# Side-chain substitutions in a nanobody against a carrier domain-containing protein

The target is a carrier domain-containing protein from Hyphomicrobiales.

Target sequence: MPSPSDILSHCRERLAAIVETDASAIADDASFASLGLDSAMAVHFVLEIEEWLGIELYPSVTEDYPTLQTFSAYAASLKA

Starting nanobody, numbered sequentially along the chain: EVQLLESGGGEVQPGGSLRLSCAASGFTIGDHAVSWYRQAPGKQREWVSTIKRGGSTYYAESVKGRFTISRDNAKNTLYLQMSSLRAEDTAVYYCAKVRRDLRGSSYFGDESFYWGQGTLVTVKP

All structures and binding effects described here are computed predictions rather than measurements.

1. Problem: What does T50P+Y58T+G104K+S106R, spanning CDR2 and CDR3, do to the starting design? Solution: It is predicted to diminish binding sharply. Originally, binder Tyr58 rests against target Tyr58 and Pro59, binder Thr50 grazes target Val43 and Pro59, and the two CDR3 positions have no lasting contact. The variant cannot be placed reliably on the target, and no single substitution can be blamed. The starting design remains the reference, the best so far, on which each step builds.

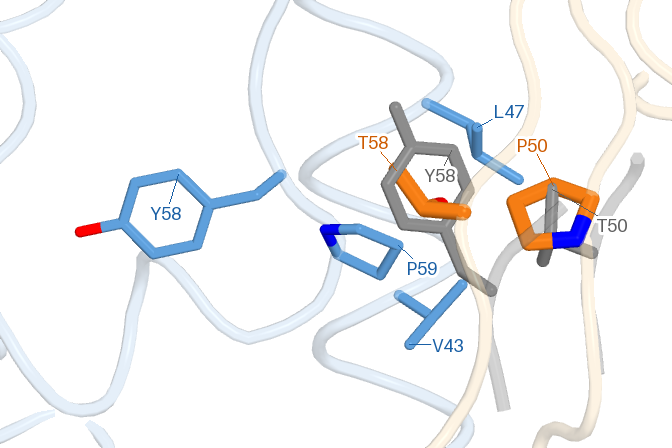
Y58T and T50P near target Val43, Leu47, Tyr58 and Pro59, with old side chains gray, new ones orange and target residues blue. These views use one predicted model apiece and draw its polar contacts as dashes; some don't hold up in repeat predictions, and the text doesn't count them.

2. Problem: How does K52F in CDR2 fare? Solution: Predicted affinity is higher, and this becomes the reference. The lysine forms salt bridges with target Glu50 and Glu56 and a hydrogen bond to the Leu57 backbone. Phenylalanine instead lies against target Val46, Leu47, Tyr58 and Pro59. The nanobody shifts, giving up some framework contacts while its His32 bonds to target Glu51 and its Thr50 meets target Leu47. Covering this nonpolar patch appears to be worth more than the salt bridges.

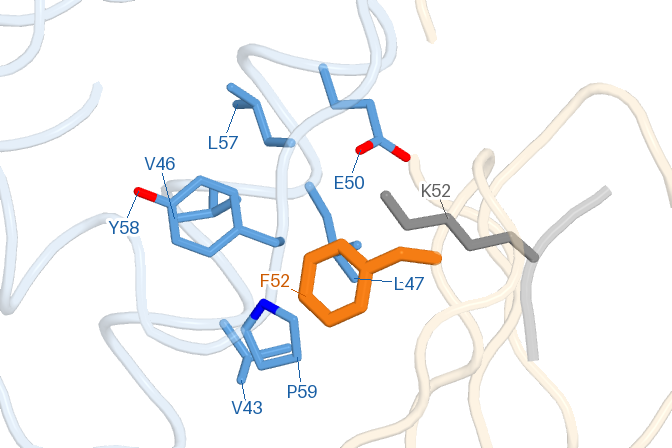
K52F with target Val46, Leu47, Glu50, Tyr58 and Pro59.

3. Problem: What follows from L102E in CDR3? Solution: The substitution is expected to hurt. Leucine sits against target Arg14 and Glu48, whereas glutamate finds no stable partner, and binder Ser112 loses its hydrogen bond to target His44. Repulsion from target Glu48 may cancel any attraction to the arginine. Leucine stays.

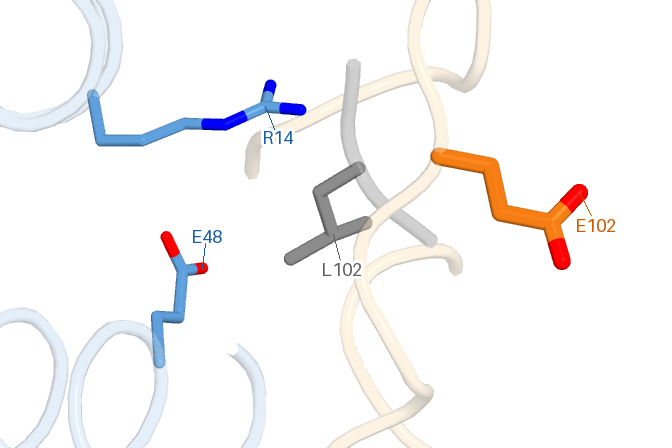
L102E beside target Arg14 and Glu48.

4. Problem: What is the effect of H32N in CDR1? Solution: Predicted affinity is lower, so histidine is kept. It touches and hydrogen-bonds to target Glu51, which the shorter asparagine scarcely reaches. Binder Arg53 also loses its backbone hydrogen bond to target Glu50 and its contact with target Glu56. Reach seems to matter here as well as polarity.

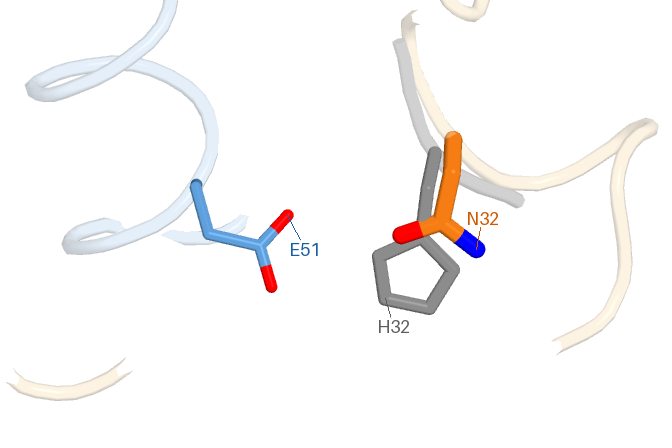
H32N beside target Glu51.

5. Problem: How does F52Y, which adds a hydroxyl to the CDR2 ring, compare with the reference? Solution: It is predicted to diminish binding and is dropped. Tyrosine hydrogen-bonds to target Glu50 and contacts Glu56, but leaves target Val46, Leu47 and Tyr58 as the nanobody shifts. Binder Arg53 loses its hold on target Glu50 too. The new hydrogen bond apparently does not repay these losses.

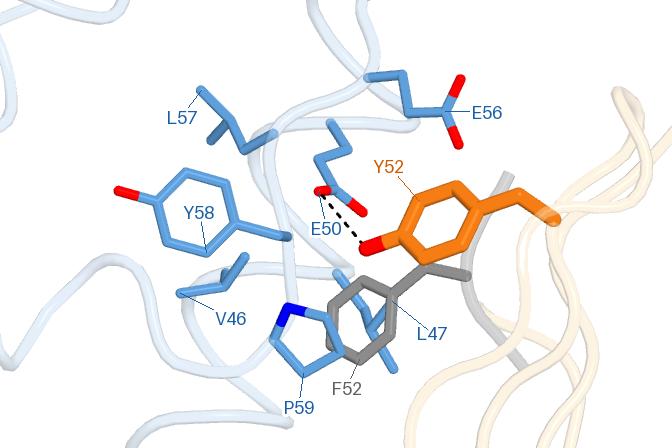
F52Y with target Val46, Leu47, Glu50, Glu56 and Pro59.

6. Problem: What happens with S35L+Y58S+F108L+F113Y, spread over all three CDRs? Solution: The set is predicted to boost binding and becomes the reference. Binder Leu35 presses on target Leu47, which serine only brushes, and binder Tyr113 adds a hydrogen bond to target His44. Binder Ser58 keeps target Pro59 but releases Val43, while binder Leu108 has no regular partner. Elsewhere in the binder, Tyr107 gains hydrogen bonds to the target backbone at Ala40 and Met41, and Ser112 loses those to target His44 and Glu48. The credit belongs to the set as a whole.

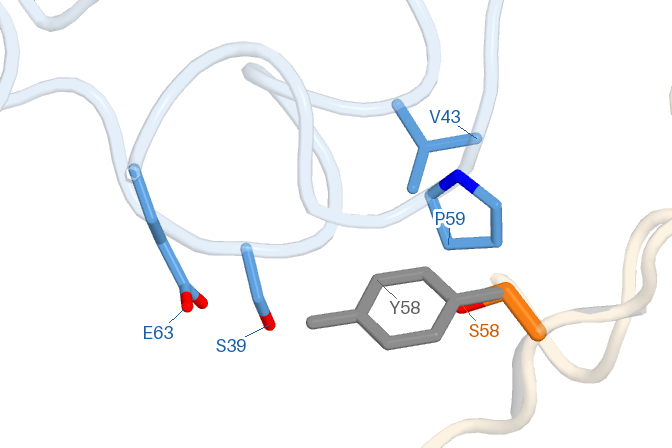
Y58S near target Ser39, Val43, Pro59 and Glu63.

7. Problem: What does L35V in CDR1 do? Solution: It is expected to help, and valine is carried forward in the new reference. The smaller side chain only skims target Leu47, and binder Phe52 loses contact with target Leu57. These losses do not explain the gain.

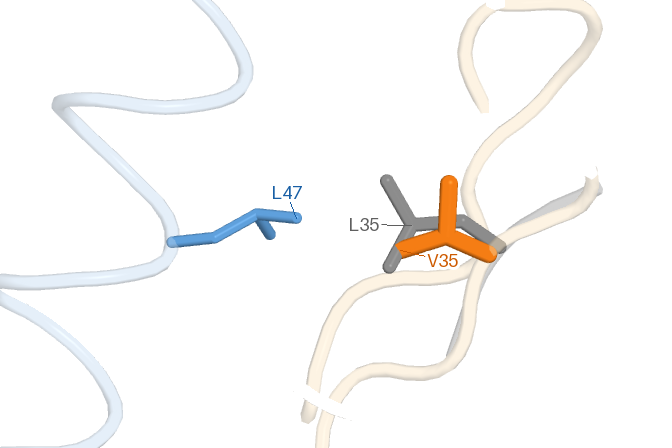
L35V beside target Leu47.

8. Problem: How does the design respond to Y113R in CDR3? Solution: Predicted affinity is much lower, and tyrosine stays. Both side chains lie against target His44 and hydrogen-bond to it, so the contacts leave the drop unexplained. A flexible, charged chain may be more costly to hold there than a neutral ring.

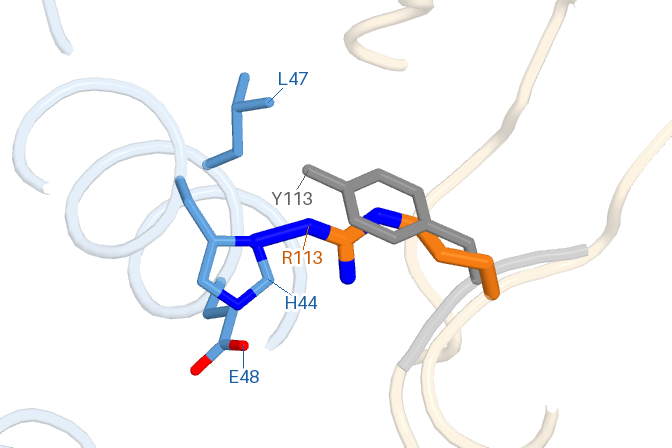
Y113R with target His44, Leu47 and Glu48.

9. Problem: What comes of F52Q+G54R+D101S+Y113F in CDR2 and CDR3? Solution: The combination is expected to hurt badly and is discarded. Binder Gln52 abandons the nonpolar patch for hydrogen bonds to target Glu50 and the Leu57 backbone, while binder Arg54 leans on target Glu56. Binder Ser101 loses the hydrogen bond to target Trp52, and binder Phe113 the one to target His44. Uncovering the patch is a plausible contributor, though this step does not isolate it.

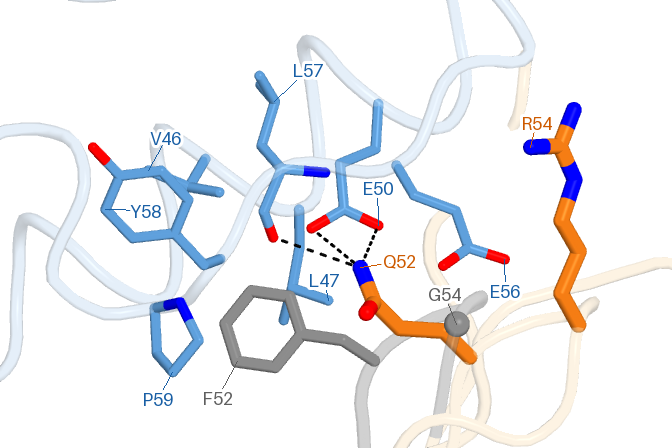
F52Q and G54R with target Val46, Leu47, Glu50, Glu56 and Leu57.

10. Problem: Where does D101P in CDR3 leave the design? Solution: Its predicted affinity is lower than that of the reference, which stands. Proline contacts target Glu48 and Trp52 but cannot reproduce aspartate's hydrogen bond to the tryptophan. Binder Arg100 loses contact with target Glu51, and binder Leu102 with target Arg14 and Glu48, suggesting that the rigid ring reshapes the loop.

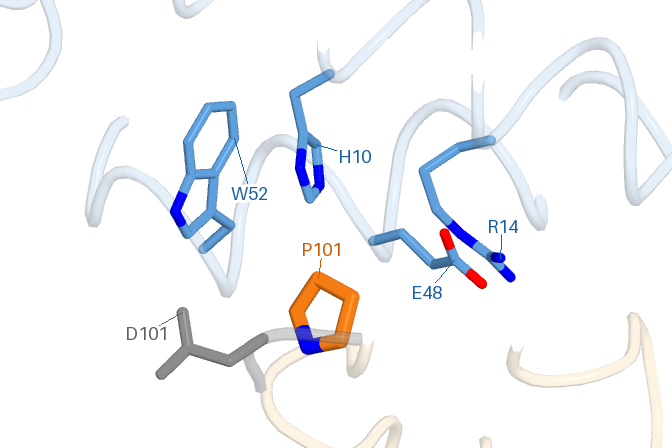
D101P with target His10, Arg14, Glu48 and Trp52.

11. Problem: What if F52K restores the original CDR2 lysine? Solution: This is predicted to diminish binding greatly, so phenylalanine remains. Lysine regains the salt bridge to target Glu50 and the bond to the Leu57 backbone, but vacates target Val46, Leu47, Tyr58 and Pro59. Binder Thr50 also comes away from target Val43 and Leu47. As in step 2, nonpolar contact seems to outweigh charge pairing.

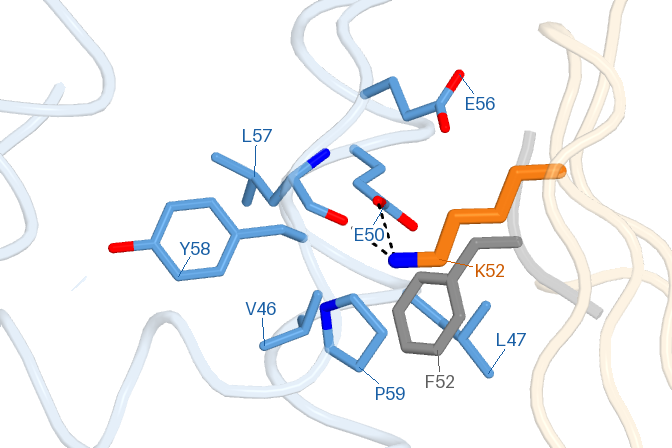
F52K with target Val46, Leu47, Glu50, Leu57 and Pro59.

12. Problem: How does S58W in CDR2 fare? Solution: It is expected to hurt and is not kept. Serine touches target Pro59, and tryptophan touches target Val43 as well. The added contact does not account for the result, although the bulky ring may be awkward to accommodate.

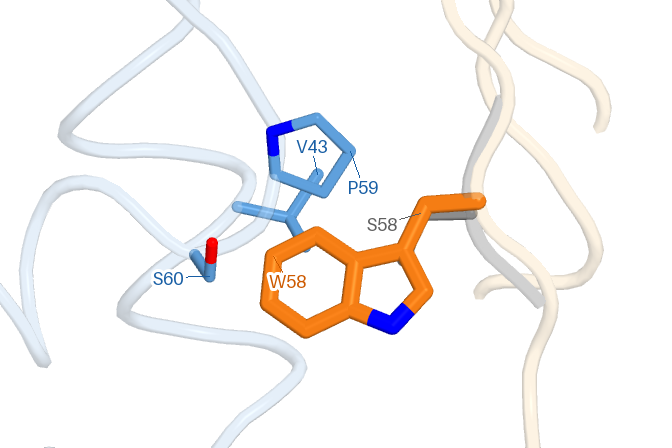
S58W near target Val43, Pro59 and Ser60.

13. Problem: What does S58D do at the same position? Solution: Predicted affinity is lower, and serine stays. Aspartate still touches target Pro59. Farther away, binder Arg100 loses contact with target Glu51, while the backbone of binder Leu102 gains a hydrogen bond to target Arg14. The cause is unclear, but an unpaired charge beside a nonpolar proline could be unfavorable.

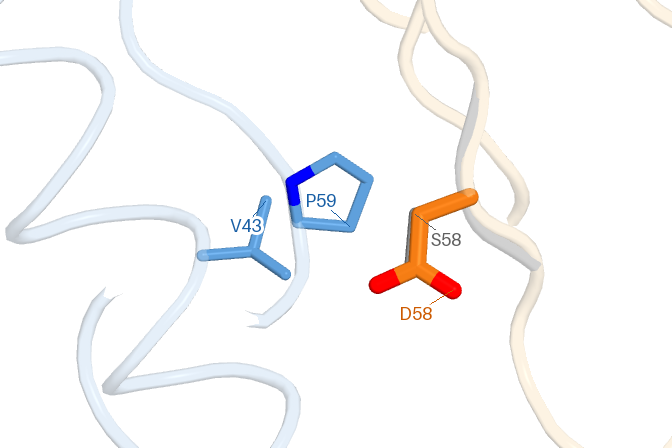
S58D near target Val43 and Pro59.

14. Problem: What is the effect of V98W in CDR3? Solution: It is predicted to diminish binding severely, and valine is retained. Valine nestles against target Leu47, Glu48 and Glu51, and tryptophan extends this to His44. However, binder Thr50, Phe52 and Leu102 lose contact with target Leu47, Tyr58 and Arg14, respectively. The large ring probably pushes other parts of the interface out of place.

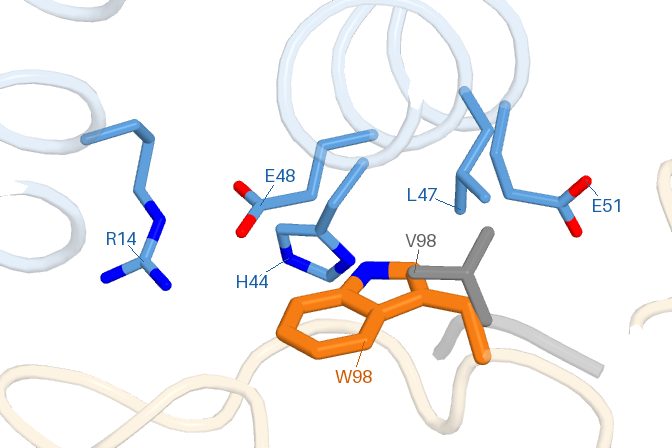
V98W with target Arg14, His44, Leu47, Glu48 and Glu51.

15. Problem: How does H32Y+R53W+V98F+Y113F, involving every CDR, compare? Solution: Predicted affinity is far lower, leaving the reference unchanged. The set replaces binder His32, Arg53 and Tyr113, which hydrogen-bond to target Glu51, the target Gly54 backbone and target His44, respectively, and it enlarges binder Val98. No dependable bound arrangement emerges, so lost bonds and crowding are only possible explanations.

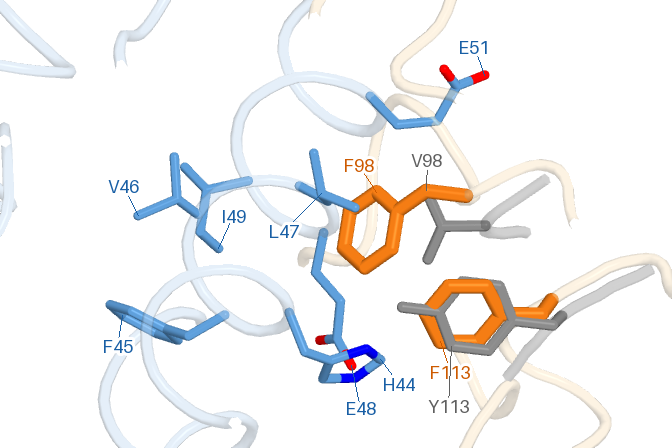
V98F and Y113F near target His44, Leu47, Glu48 and Glu51, with the variant laid onto the reference pose.

16. Problem: What results from V35I+F52W+R53T+V98R, also across the three CDRs? Solution: Together they are expected to hurt greatly, and none is kept. In the reference, binder Val35, Phe52 and Val98 all lie near target Leu47, while binder Arg53 meets target Glu50, Gly54 and Glu56. Larger side chains around that leucine might crowd it, but the variant's placement is too uncertain to tell.

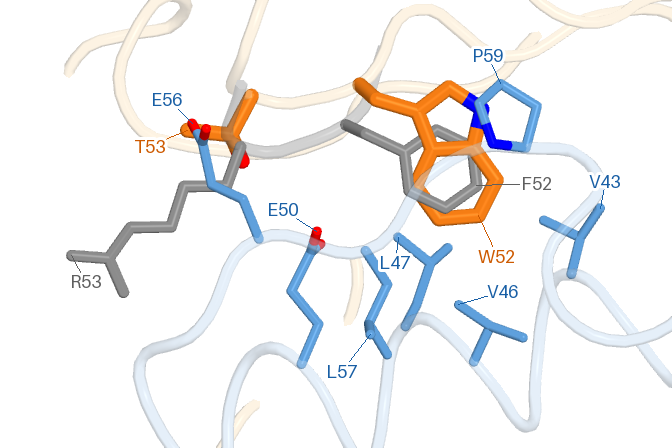
F52W and R53T with target Val46, Leu47, Glu50, Glu56 and Pro59.

17. Problem: What does R53W+G54D+S58D+Y107L in CDR2 and CDR3 do? Solution: It is predicted to diminish binding steeply, and the reference holds. The set removes a positive charge and adds negative ones in the loop facing target Glu50 and Glu56. It also removes binder Tyr107, which rests on target Met41 and His44 and bonds to the methionine's backbone. Charge repulsion is plausible, but there is no trustworthy model of this complex.

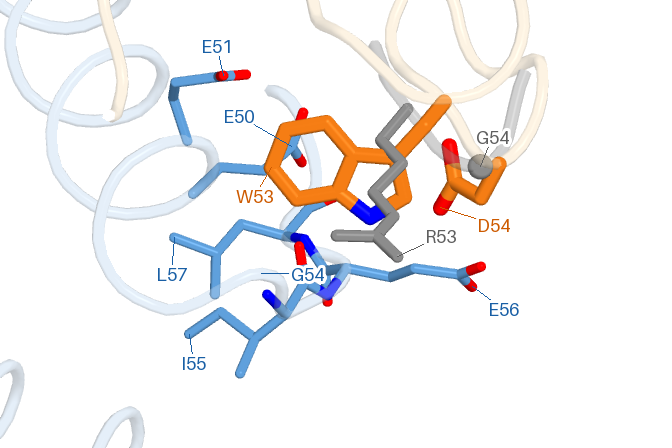
R53W and G54D near target Glu50, Gly54 and Glu56, with the variant laid onto the reference pose.

18. Problem: How does F52Y in CDR2 behave in the current reference? Solution: Predicted affinity is lower, and phenylalanine is kept. Unlike in step 5, tyrosine stays on target Val46, Leu47, Tyr58 and Pro59, though contact with target Glu50 goes. Binder Arg100 loses target Glu51, and binder Leu102 gains a backbone hydrogen bond to target Arg14. The two steps suggest that the hydroxyl is a liability whether the ring leaves the patch or stays.

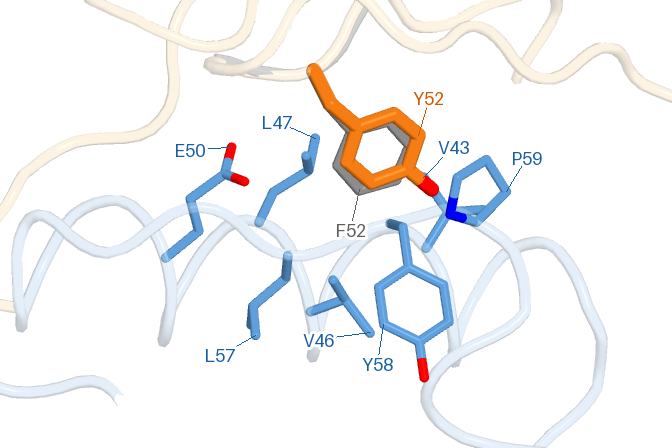
F52Y with target Val46, Leu47, Glu50, Tyr58 and Pro59.

The best design overall is the one from step 7. It carries S35V+K52F+Y58S+F108L+F113Y, and its predicted affinity is much higher than that of the start, with a confidently modelled interface.

Final sequence: EVQLLESGGGEVQPGGSLRLSCAASGFTIGDHAVVWYRQAPGKQREWVSTIFRGGSTSYAESVKGRFTISRDNAKNTLYLQMSSLRAEDTAVYYCAKVRRDLRGSSYLGDESYYWGQGTLVTVKP

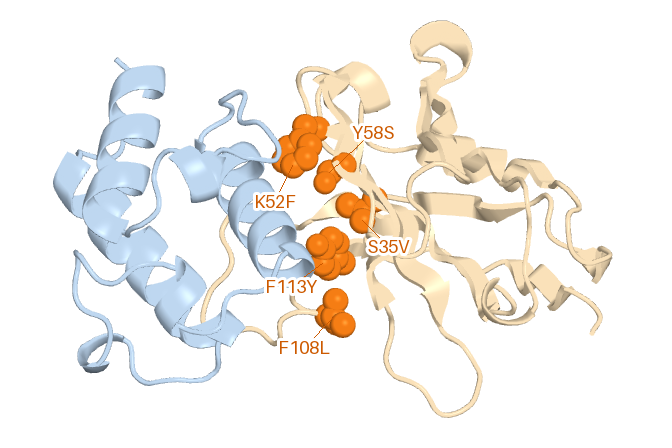
The whole final complex, with the target pale blue, the binder pale orange and side chains that differ from the start shown as orange spheres.

The predictions favor a binder that covers the target's nonpolar patch of Val46, Leu47, Tyr58 and Pro59 with a plain aromatic ring. Phenylalanine at binder position 52 does better than lysine or tyrosine. Nearby, they favor modest size: valine over leucine at binder position 35 and over tryptophan at 98, both beside target Leu47, and small, neutral serine at 58 against target Pro59.

Around this center, the favored binder keeps His32 for its hydrogen bond to target Glu51, Asp101 for target Trp52, Leu102 against target Arg14 and Glu48, and Tyr113 on target His44. Binder Arg53 and Tyr107 also bond to the target backbone in the model, though neither is tested alone. The predictions argue against extra bulk at binder positions 58 and 98, proline at 101, acidic side chains at 58 and 102, arginine at 113, and trading the nonpolar contact at 52 for a salt bridge or hydrogen bond.